# Tuning a nanobody against a winged helix-turn-helix protein

The target was a winged helix-turn-helix protein from Amycolatopsis, or possibly one domain of it: MQITITPPLAPEDRLFLEDAAEGGALAHRARIVLLAAEGMAVKDIVTTLGVSKPTVILWRKRYAAEGIAGLADRPKPGRPRRVRPVVP

The starting binder was a nanobody of 119 residues: QVQLVESGGGLVQAGGSLRLSCTASGRISDDYAMAWFRQAPGKEREFLATVLWRNDRAYYMDSVKGRFTISRDKGKNTVYLQMDSLKPEDTAVYYCTARELRSRYPRYWGQGTQVTVSS

In silico complex, binder last:
């Protein structure tokens, strides 16, 4: 059996992701992370899930950076600064 | 602030059963997972099972799957570990944890309850 040597998902993360993958707003994000954690290459995730390559890369990066928090709908940061009349 | 208190440990013969309880002193929100760990003398702490607070969905390590059952009761603010078909290798201090899913590590740990399985 070809097993990646990367650390496995934390058990609570795996449980949450498997639950989310069954359907709903986070399903694609969860499925991406689950396949990536098993060592699947980006191109194979694209083919398997029928999602775009930028989408796969986005959610892998967010999960790597922030864990489950990166996958939820984010609270918006403070309002972005608007261009002001006196700013170039 | 939440305190977790385990109970239900004790001495039992191999093949027997025990039910551990872990009661939280404060409200556990739906974005938490509860888990059981154990640690035998001289060994690293071992994850056993976890349950989502919001929907009671559970995950088990292979070493305990089929023998242990984790569950939770929101009304009693309690998570349980039903342990059946106990073996001497299950002898350890058992710890309950609560982890906010947005965090990478448990926020709260219980002080542990001893389980001893005699042959």
């Amino acid at each position: 059996m070809q097993i990646t040597i990367t650390p496995p998902l934390a058990p609570e993360d795996r449980l949450f992701l498997e639950d989310a993958a069954e359907g709903g707003a986070l399903a694609h994000r969860a499925r991406i992370v689950l396949l990536a954690a098993e060592g699947m290459a980006v191109k194979d995730i694209v083919t398997t899930l029928g999602v775009s390559k930028p989408t796969v890369i986005l959610w892998r990066k967010r999960y790597a950076a922030e864990g489950i928090a990166g996958l939820a709908d984010r609270p918006k940061p403070g309002r972005p600064r608007r261009v002001r009349p006196v700013v170039p | 602030q939440v305190q977790l208190v385990e109970s239900g440990g004790g001495l039992v013969q191999a093949g027997g059963s025990l039910r551990l309880s872990c009661t939280a002193s404060g409200r556990i929100s739906d974005d938490y997972a509860m888990a059981w760990f154990r640690q035998a003398p001289g060994k690293e702490r071992e994850f056993l099972a976890t349950v989502l607070w919001r929907n009671d969905r559970a995950y088990y390590m292979d070493s305990v799957k089929g023998r242990f059952t984790i569950s939770r009761d929101k009304g009693k603010n309690t998570v349980y570990l039903q342990m059946d078909s106990l073996k001497p290798e299950d002898t350890a201090v058992y710890y309950c944890t609560a982890r906010e899913l947005r965090s990478r590590y448990p926020r709260y740990w219980g002080q542990g309850t001893q389980v001893t399985v005699s042959s």

The site lay on the target's helices and mixed two kinds of surface. Target residues P11, L15, F16, I68 and A69 offered nonpolar packing, while E12, D13, D19 and E22 supplied negative charge. The nanobody met them with its three binding loops, CDR1, CDR2 and CDR3, and a little of its framework. Residues are numbered sequentially along each chain, without an antibody numbering scheme.

All structures and binding effects here were predicted by a model, and none is an experimental finding. A script chose the mutations, and each design was compared with its parent, the best design up to that point.

## CDR3 and the patch around target I68

The first design made L101A in the binder's CDR3, where leucine had rested against target F16 and I68. With this mutation in the binder, binding was predicted to weaken. Alanine still touched F16 but no longer reached I68, and binder A33 picked up a contact with F16. In this parent, the small side chains probably could not make up for the lost packing.

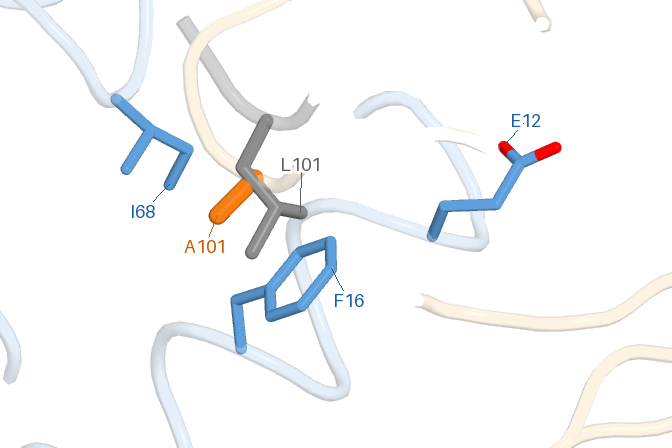
L101A beside target E12, F16 and I68, with the old side chain in gray, the new one in orange and target residues in blue. In every panel, a dashed line is a polar contact in that particular model; only those that persist from model to model count as bonds in the text.

R104S replaced a CDR3 arginine that hydrogen-bonded to the backbone of target A64. It was a large setback for predicted binding. The model could not place this binder with confidence, so its contacts were unknown. Serine may simply have been too short to reach the target from there.

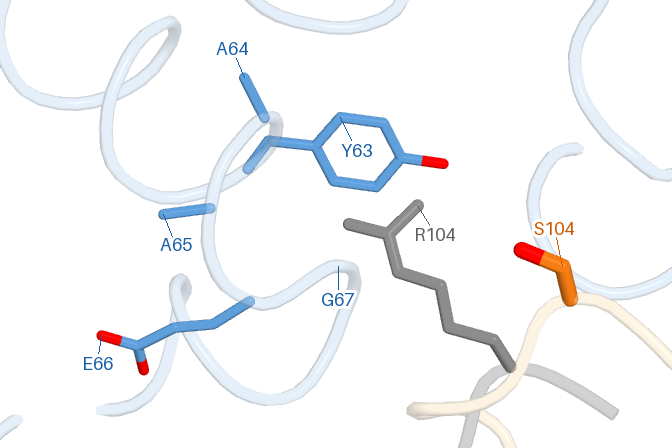
R104S beside the target stretch from Y63 to G67, including A64.

L101P returned to the binder leucine that lay against target F16 and I68. It left the modelled hold far looser than the parent's, and no reliable pose emerged. Proline restricts the backbone and lacks an amide hydrogen, so it may have bent CDR3 out of a useful shape.

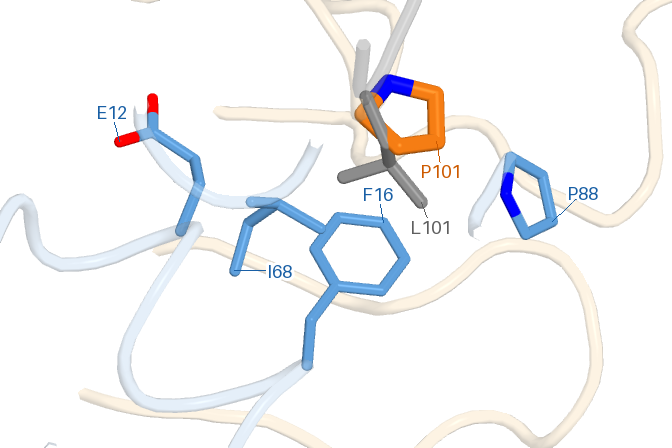
L101P with target E12, F16, I68 and P88.

## CDR2 at target D19, and CDR3 at target A69

In the binder's CDR2, L52I changed a leucine nestled against target L15 and D19. Once it was introduced, binding was expected to weaken sharply. The model found no convincing arrangement for the complex. Isoleucine matches leucine in size but branches closer to the backbone, which suggested that shape mattered here.

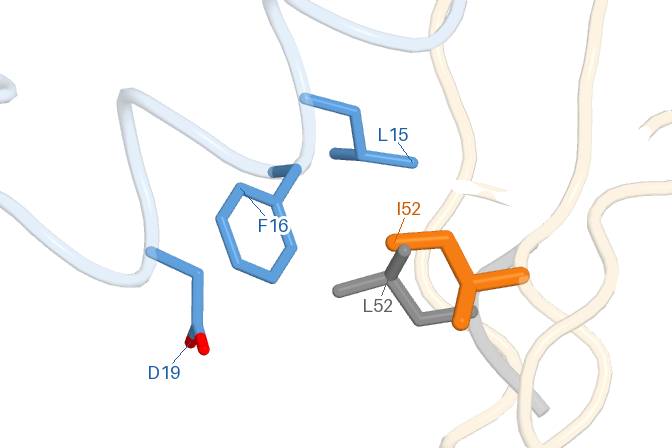
L52I with target L15, F16 and D19.

R57K altered a CDR2 arginine that lay along target L15 and D19 and formed salt bridges with D19 and E22. The computed effect was a setback for binding. Lysine kept the salt bridges and the packing against D19, but lost touch with L15. Charge was apparently only part of the job, with arginine's broad, flat tip perhaps adding useful surface.

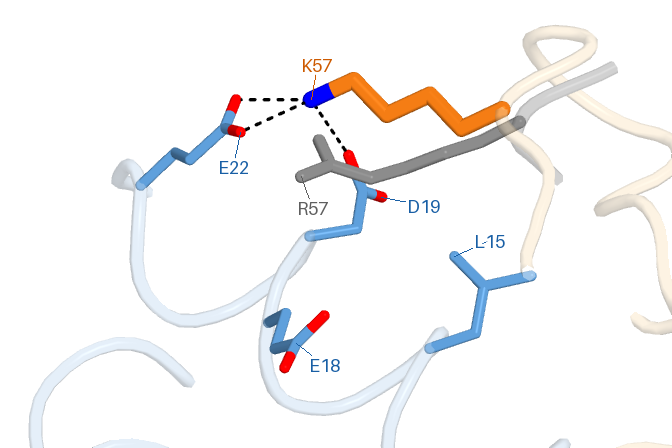
R57K among target L15, E18, D19 and E22.

R102Q removed the charge from a CDR3 residue that leaned on target A69. It left the predicted hold about as it was, and the parent was kept. Glutamine made the same contact, so this spot probably did not depend on a positive charge.

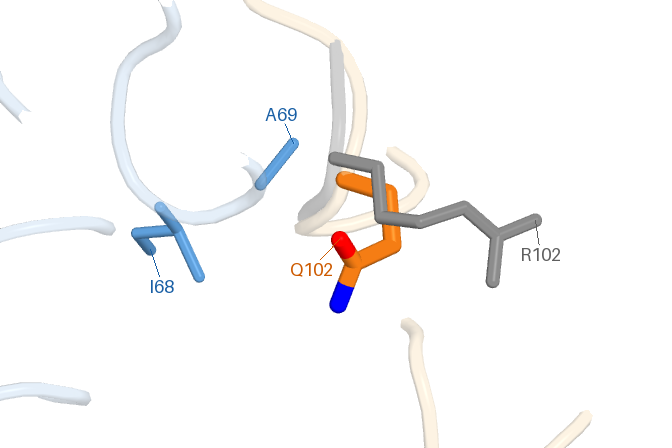
R102Q next to target I68 and A69.

L52D put an acid in place of the binder leucine that touched target L15 and D19. With aspartate there, predicted binding fell steeply, and there was no trustworthy pose to inspect. A likely cost was the loss of leucine's nonpolar fit, perhaps compounded by repulsion from D19.

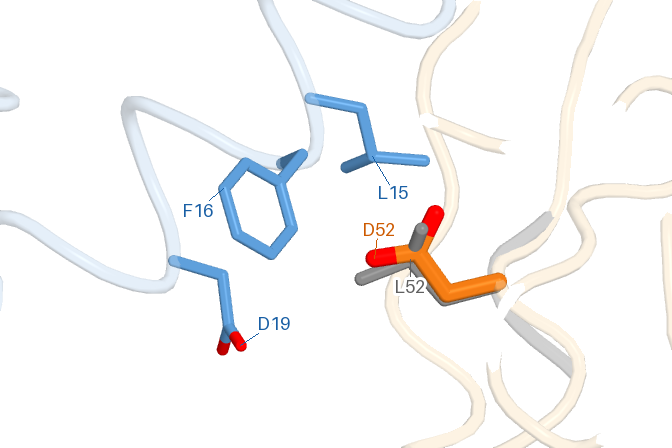
L52D laid onto the parent's pose, with target L15, F16 and D19.

L52V tried a smaller nonpolar residue at the same contact with target L15 and D19. This was a major setback in the prediction, again without a dependable structure. Valine is shorter than leucine and branches early, as isoleucine does, so being nonpolar did not seem to be enough.

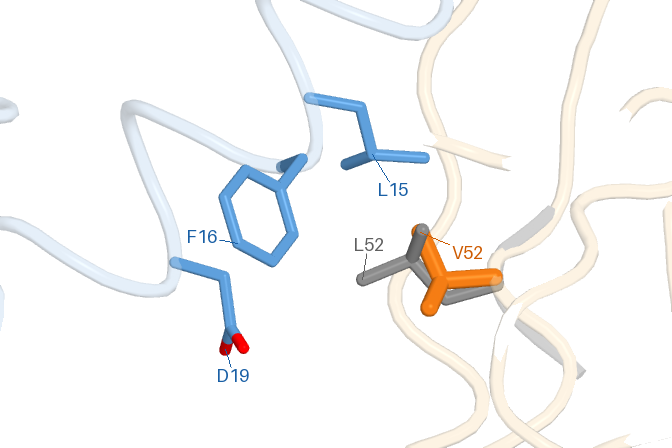
L52V overlaid on the parent's pose, beside target L15, F16 and D19.

R54N exchanged a CDR2 arginine, salt-bridged to target D19, for a short neutral residue. It loosened the modelled hold. Asparagine made no lasting contact with the target, and neighboring binder N55 lost its hydrogen bond to D19. The salt bridge may therefore have helped keep this part of the loop in position.

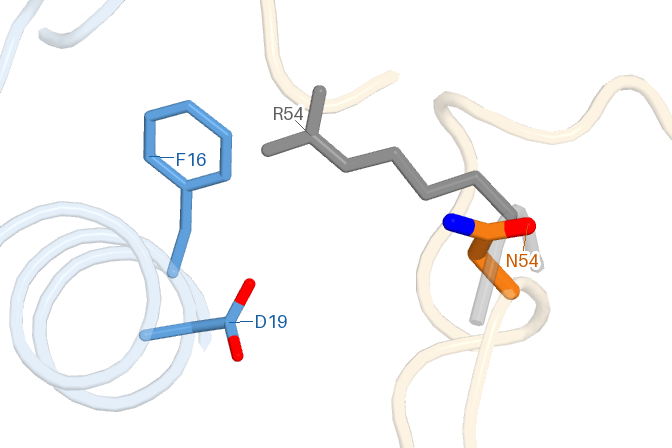
R54N near target F16 and D19.

## CDR1 and CDR3 around target E12 and F16

The parent was still the starting nanobody when A33I enlarged a CDR1 alanine that touched target E12. With isoleucine introduced, binding was predicted to improve, and this design became the parent. I33 kept the E12 contact. Elsewhere, binder R104 settled against target E66, while binder R99 lost its salt bridge to E12. The larger side chain may have filled spare room at the interface, though the CDR3 shifts could also have contributed.

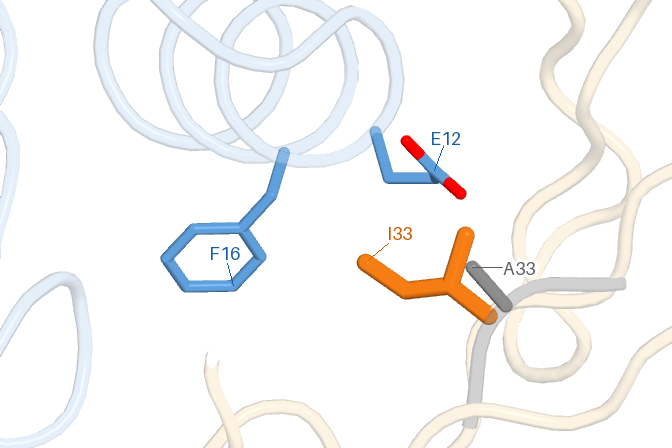
A33I with target E12 and F16.

S103L changed a CDR3 serine that had no consistent contact with the target. It was a neutral change for predicted binding and was not carried forward. Leucine found no steady partner either, so its added nonpolar surface presumably went unused.

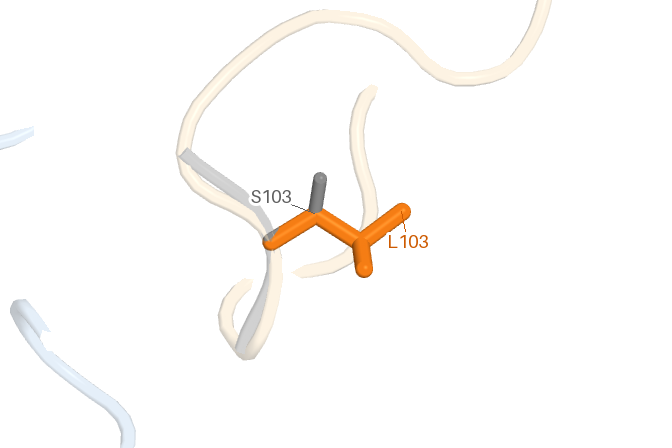
S103L, with no target residue close enough to be drawn.

L101A was then made in the parent carrying I33, shortening the binder leucine that touched target F16 and I68. It left the predicted hold tighter, and the new parent carried both A33I and L101A. A101 touched F16, binder I33 now reached F16 too, and binder Y59 lost a contact with target R14.

The same mutation had weakened predicted binding when position 33 was alanine. In both cases, trimming residue 101 brought residue 33 into contact with F16, and isoleucine plausibly made better use of that opening. A mutation's value can depend on what else shares its patch of the target.

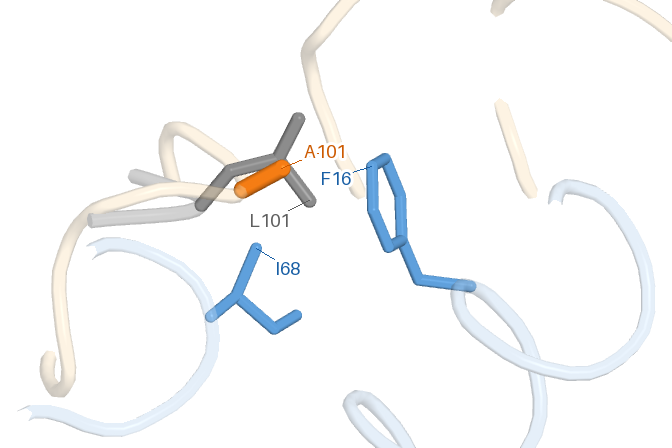
L101A with target F16 and I68.

## Contacts along the helix from target E12 to D19

R54K swapped the binder arginine that paired with target D19 for another positive residue. With lysine in place, binding was expected to stay about the same, and the parent kept its arginine. K54 preserved the salt bridge, suggesting that a long, positively charged side chain was the main requirement.

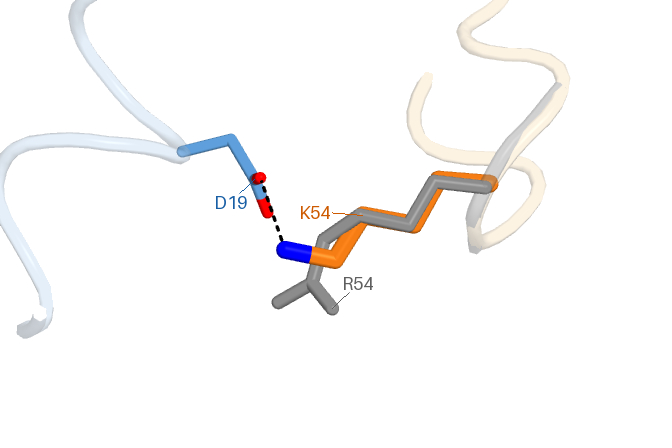
R54K beside target D19.

R54V put a short, branched, nonpolar residue in place of that same salt bridge to target D19. It was a severe setback for computed binding, and the binder could not be positioned reliably. Like asparagine, valine gave up the charge. Its branching may also have strained the loop, which would help explain the larger loss.

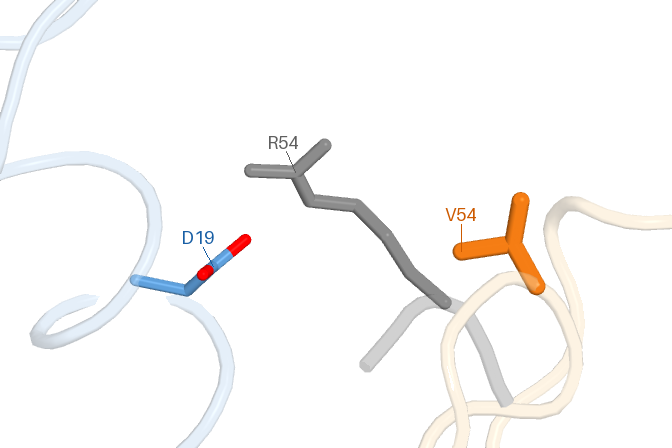
R54V beside target D19.

I33L changed the shape of the CDR1 side chain that rested on target E12 and F16. It left the predicted hold looser than the parent's. Leucine kept E12 but touched target L15 in place of F16. With size unchanged, the likely lesson was that this bulk served best when directed toward F16.

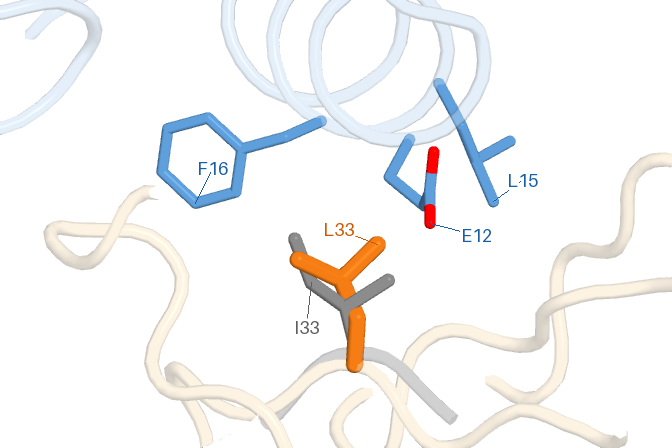
I33L with target E12, L15 and F16.

## The base of CDR3

E100N neutralized a binder glutamate that had no stable contact with the target. With this mutation, binding was predicted to improve, and it joined A33I and L101A in the parent.

N100 made no steady contact either, but the loop around it engaged differently. The backbone of binder A101 hydrogen-bonded to the backbone of target A69, binder R107 formed a salt bridge with target E12, and binder R102 left A69. Removing a negative charge may have eased the approach to an acidic surface, or freed the loop to rearrange.

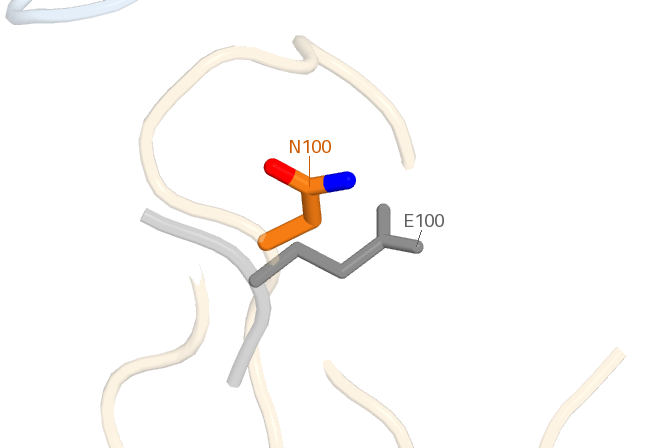
E100N, with no target residue near enough to be shown.

Next door, R99N replaced the binder arginine that formed a salt bridge with target D13. In the model, this was a large setback for binding. Asparagine had no lasting target contact, and the packing shifted widely. Binder I33 and T50 lost target E12, which binder F37 now touched. T50 met target L15, and binder Y59 moved from target P11 to R14. The D13 salt bridge may have helped set how the whole nanobody sat.

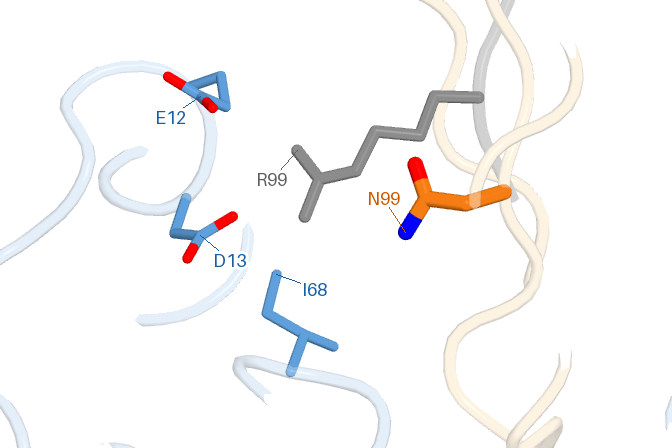
R99N with target E12, D13 and I68.

## CDR2 against target L15 and F16

L52F introduced an aromatic ring where the parent's leucine now touched target L15, F16 and D19. It left the computed hold much looser. Phenylalanine kept L15 and D19 but lost F16. Binder N55 lost its hydrogen bond to D19, and binder I33 and T50 came off target E12. New contacts from binder T50, Y59 and M61 to target L15, R14 and P11, respectively, did not compensate. The ring was probably too bulky to fit without displacing its neighbors.

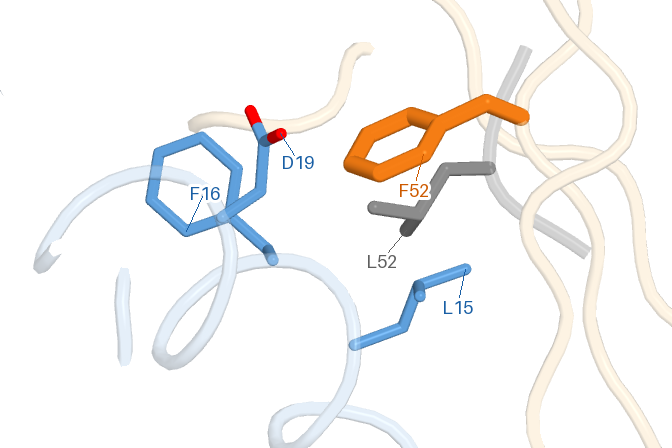
L52F among target L15, F16 and D19.

L52Y placed tyrosine at the same leucine's contact with target L15, F16 and D19. With it in the binder, binding was predicted to weaken greatly. The pose was too uncertain to read contacts from, but crowding like that inferred for phenylalanine seemed likely, with a polar hydroxyl to accommodate as well.

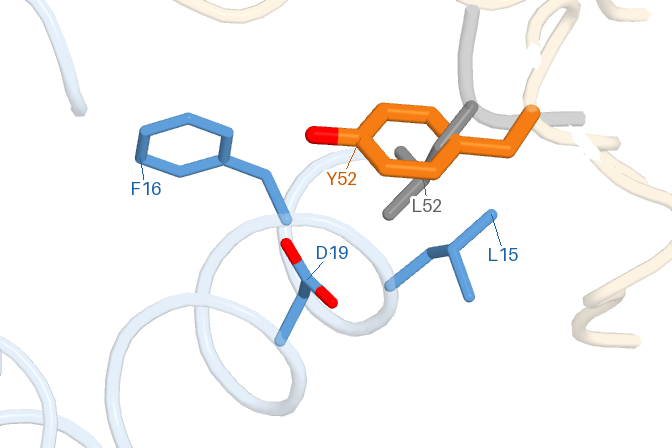
L52Y among target L15, F16 and D19.

## What the target wants from a binder

The best design carried A33I, E100N and L101A. It was predicted to bind far better than the starting nanobody, and its interface was modelled with confidence.

Its sequence was: QVQLVESGGGLVQAGGSLRLSCTASGRISDDYIMAWFRQAPGKEREFLATVLWRNDRAYYMDSVKGRFTISRDKGKNTVYLQMDSLKPEDTAVYYCTARNARSRYPRYWGQGTQVTVSS

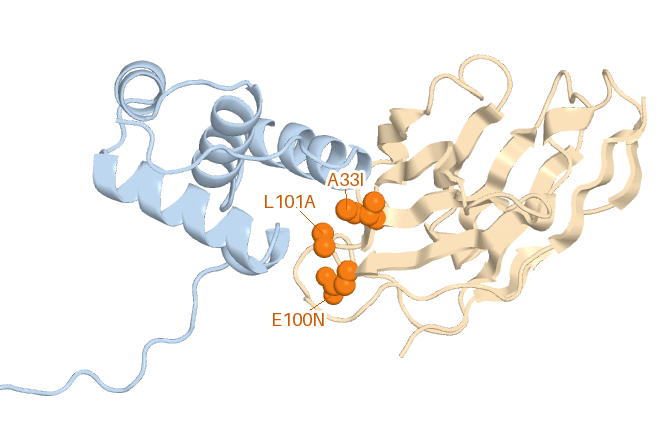
The whole final complex, with the target in pale blue, the binder in pale orange and the side chains that differ from the start as orange spheres.

The predictions favored closely fitted nonpolar packing around target L15 and F16. Binder position 52 was especially strict: leucine did far better than isoleucine, valine, aspartate, phenylalanine or tyrosine. Positions 33 and 101 worked as a pair around F16, with isoleucine preferred at 33 and alanine helpful at 101 only once that isoleucine was present. In the best design, A101 also reached target I68 and hydrogen-bonded to the backbone of A69. Binder F47, T50 and Y59 covered the area around target P11, E12 and L15, and binder N55 hydrogen-bonded to D19, although none of these was varied.

Around that packing, the predictions favored long, positive side chains facing the target's acids. Binder R54 paired with D19, R57 with D19 and E22, R99 with D13, and R107 with E12. Lysine served about as well at 54, but arginine was preferred at 57, where it also touched target L15. Binder R104, which ended up against target E66, did far better than serine. At binder position 100, neutral asparagine was preferred to glutamate even without a direct contact, while positions 102 and 103 tolerated the substitutions tried.

The changes to avoid, by these predictions, were reshaping the binder's L52, putting proline at 101, and trading the arginines at 54, 99 or 104 for short, uncharged residues.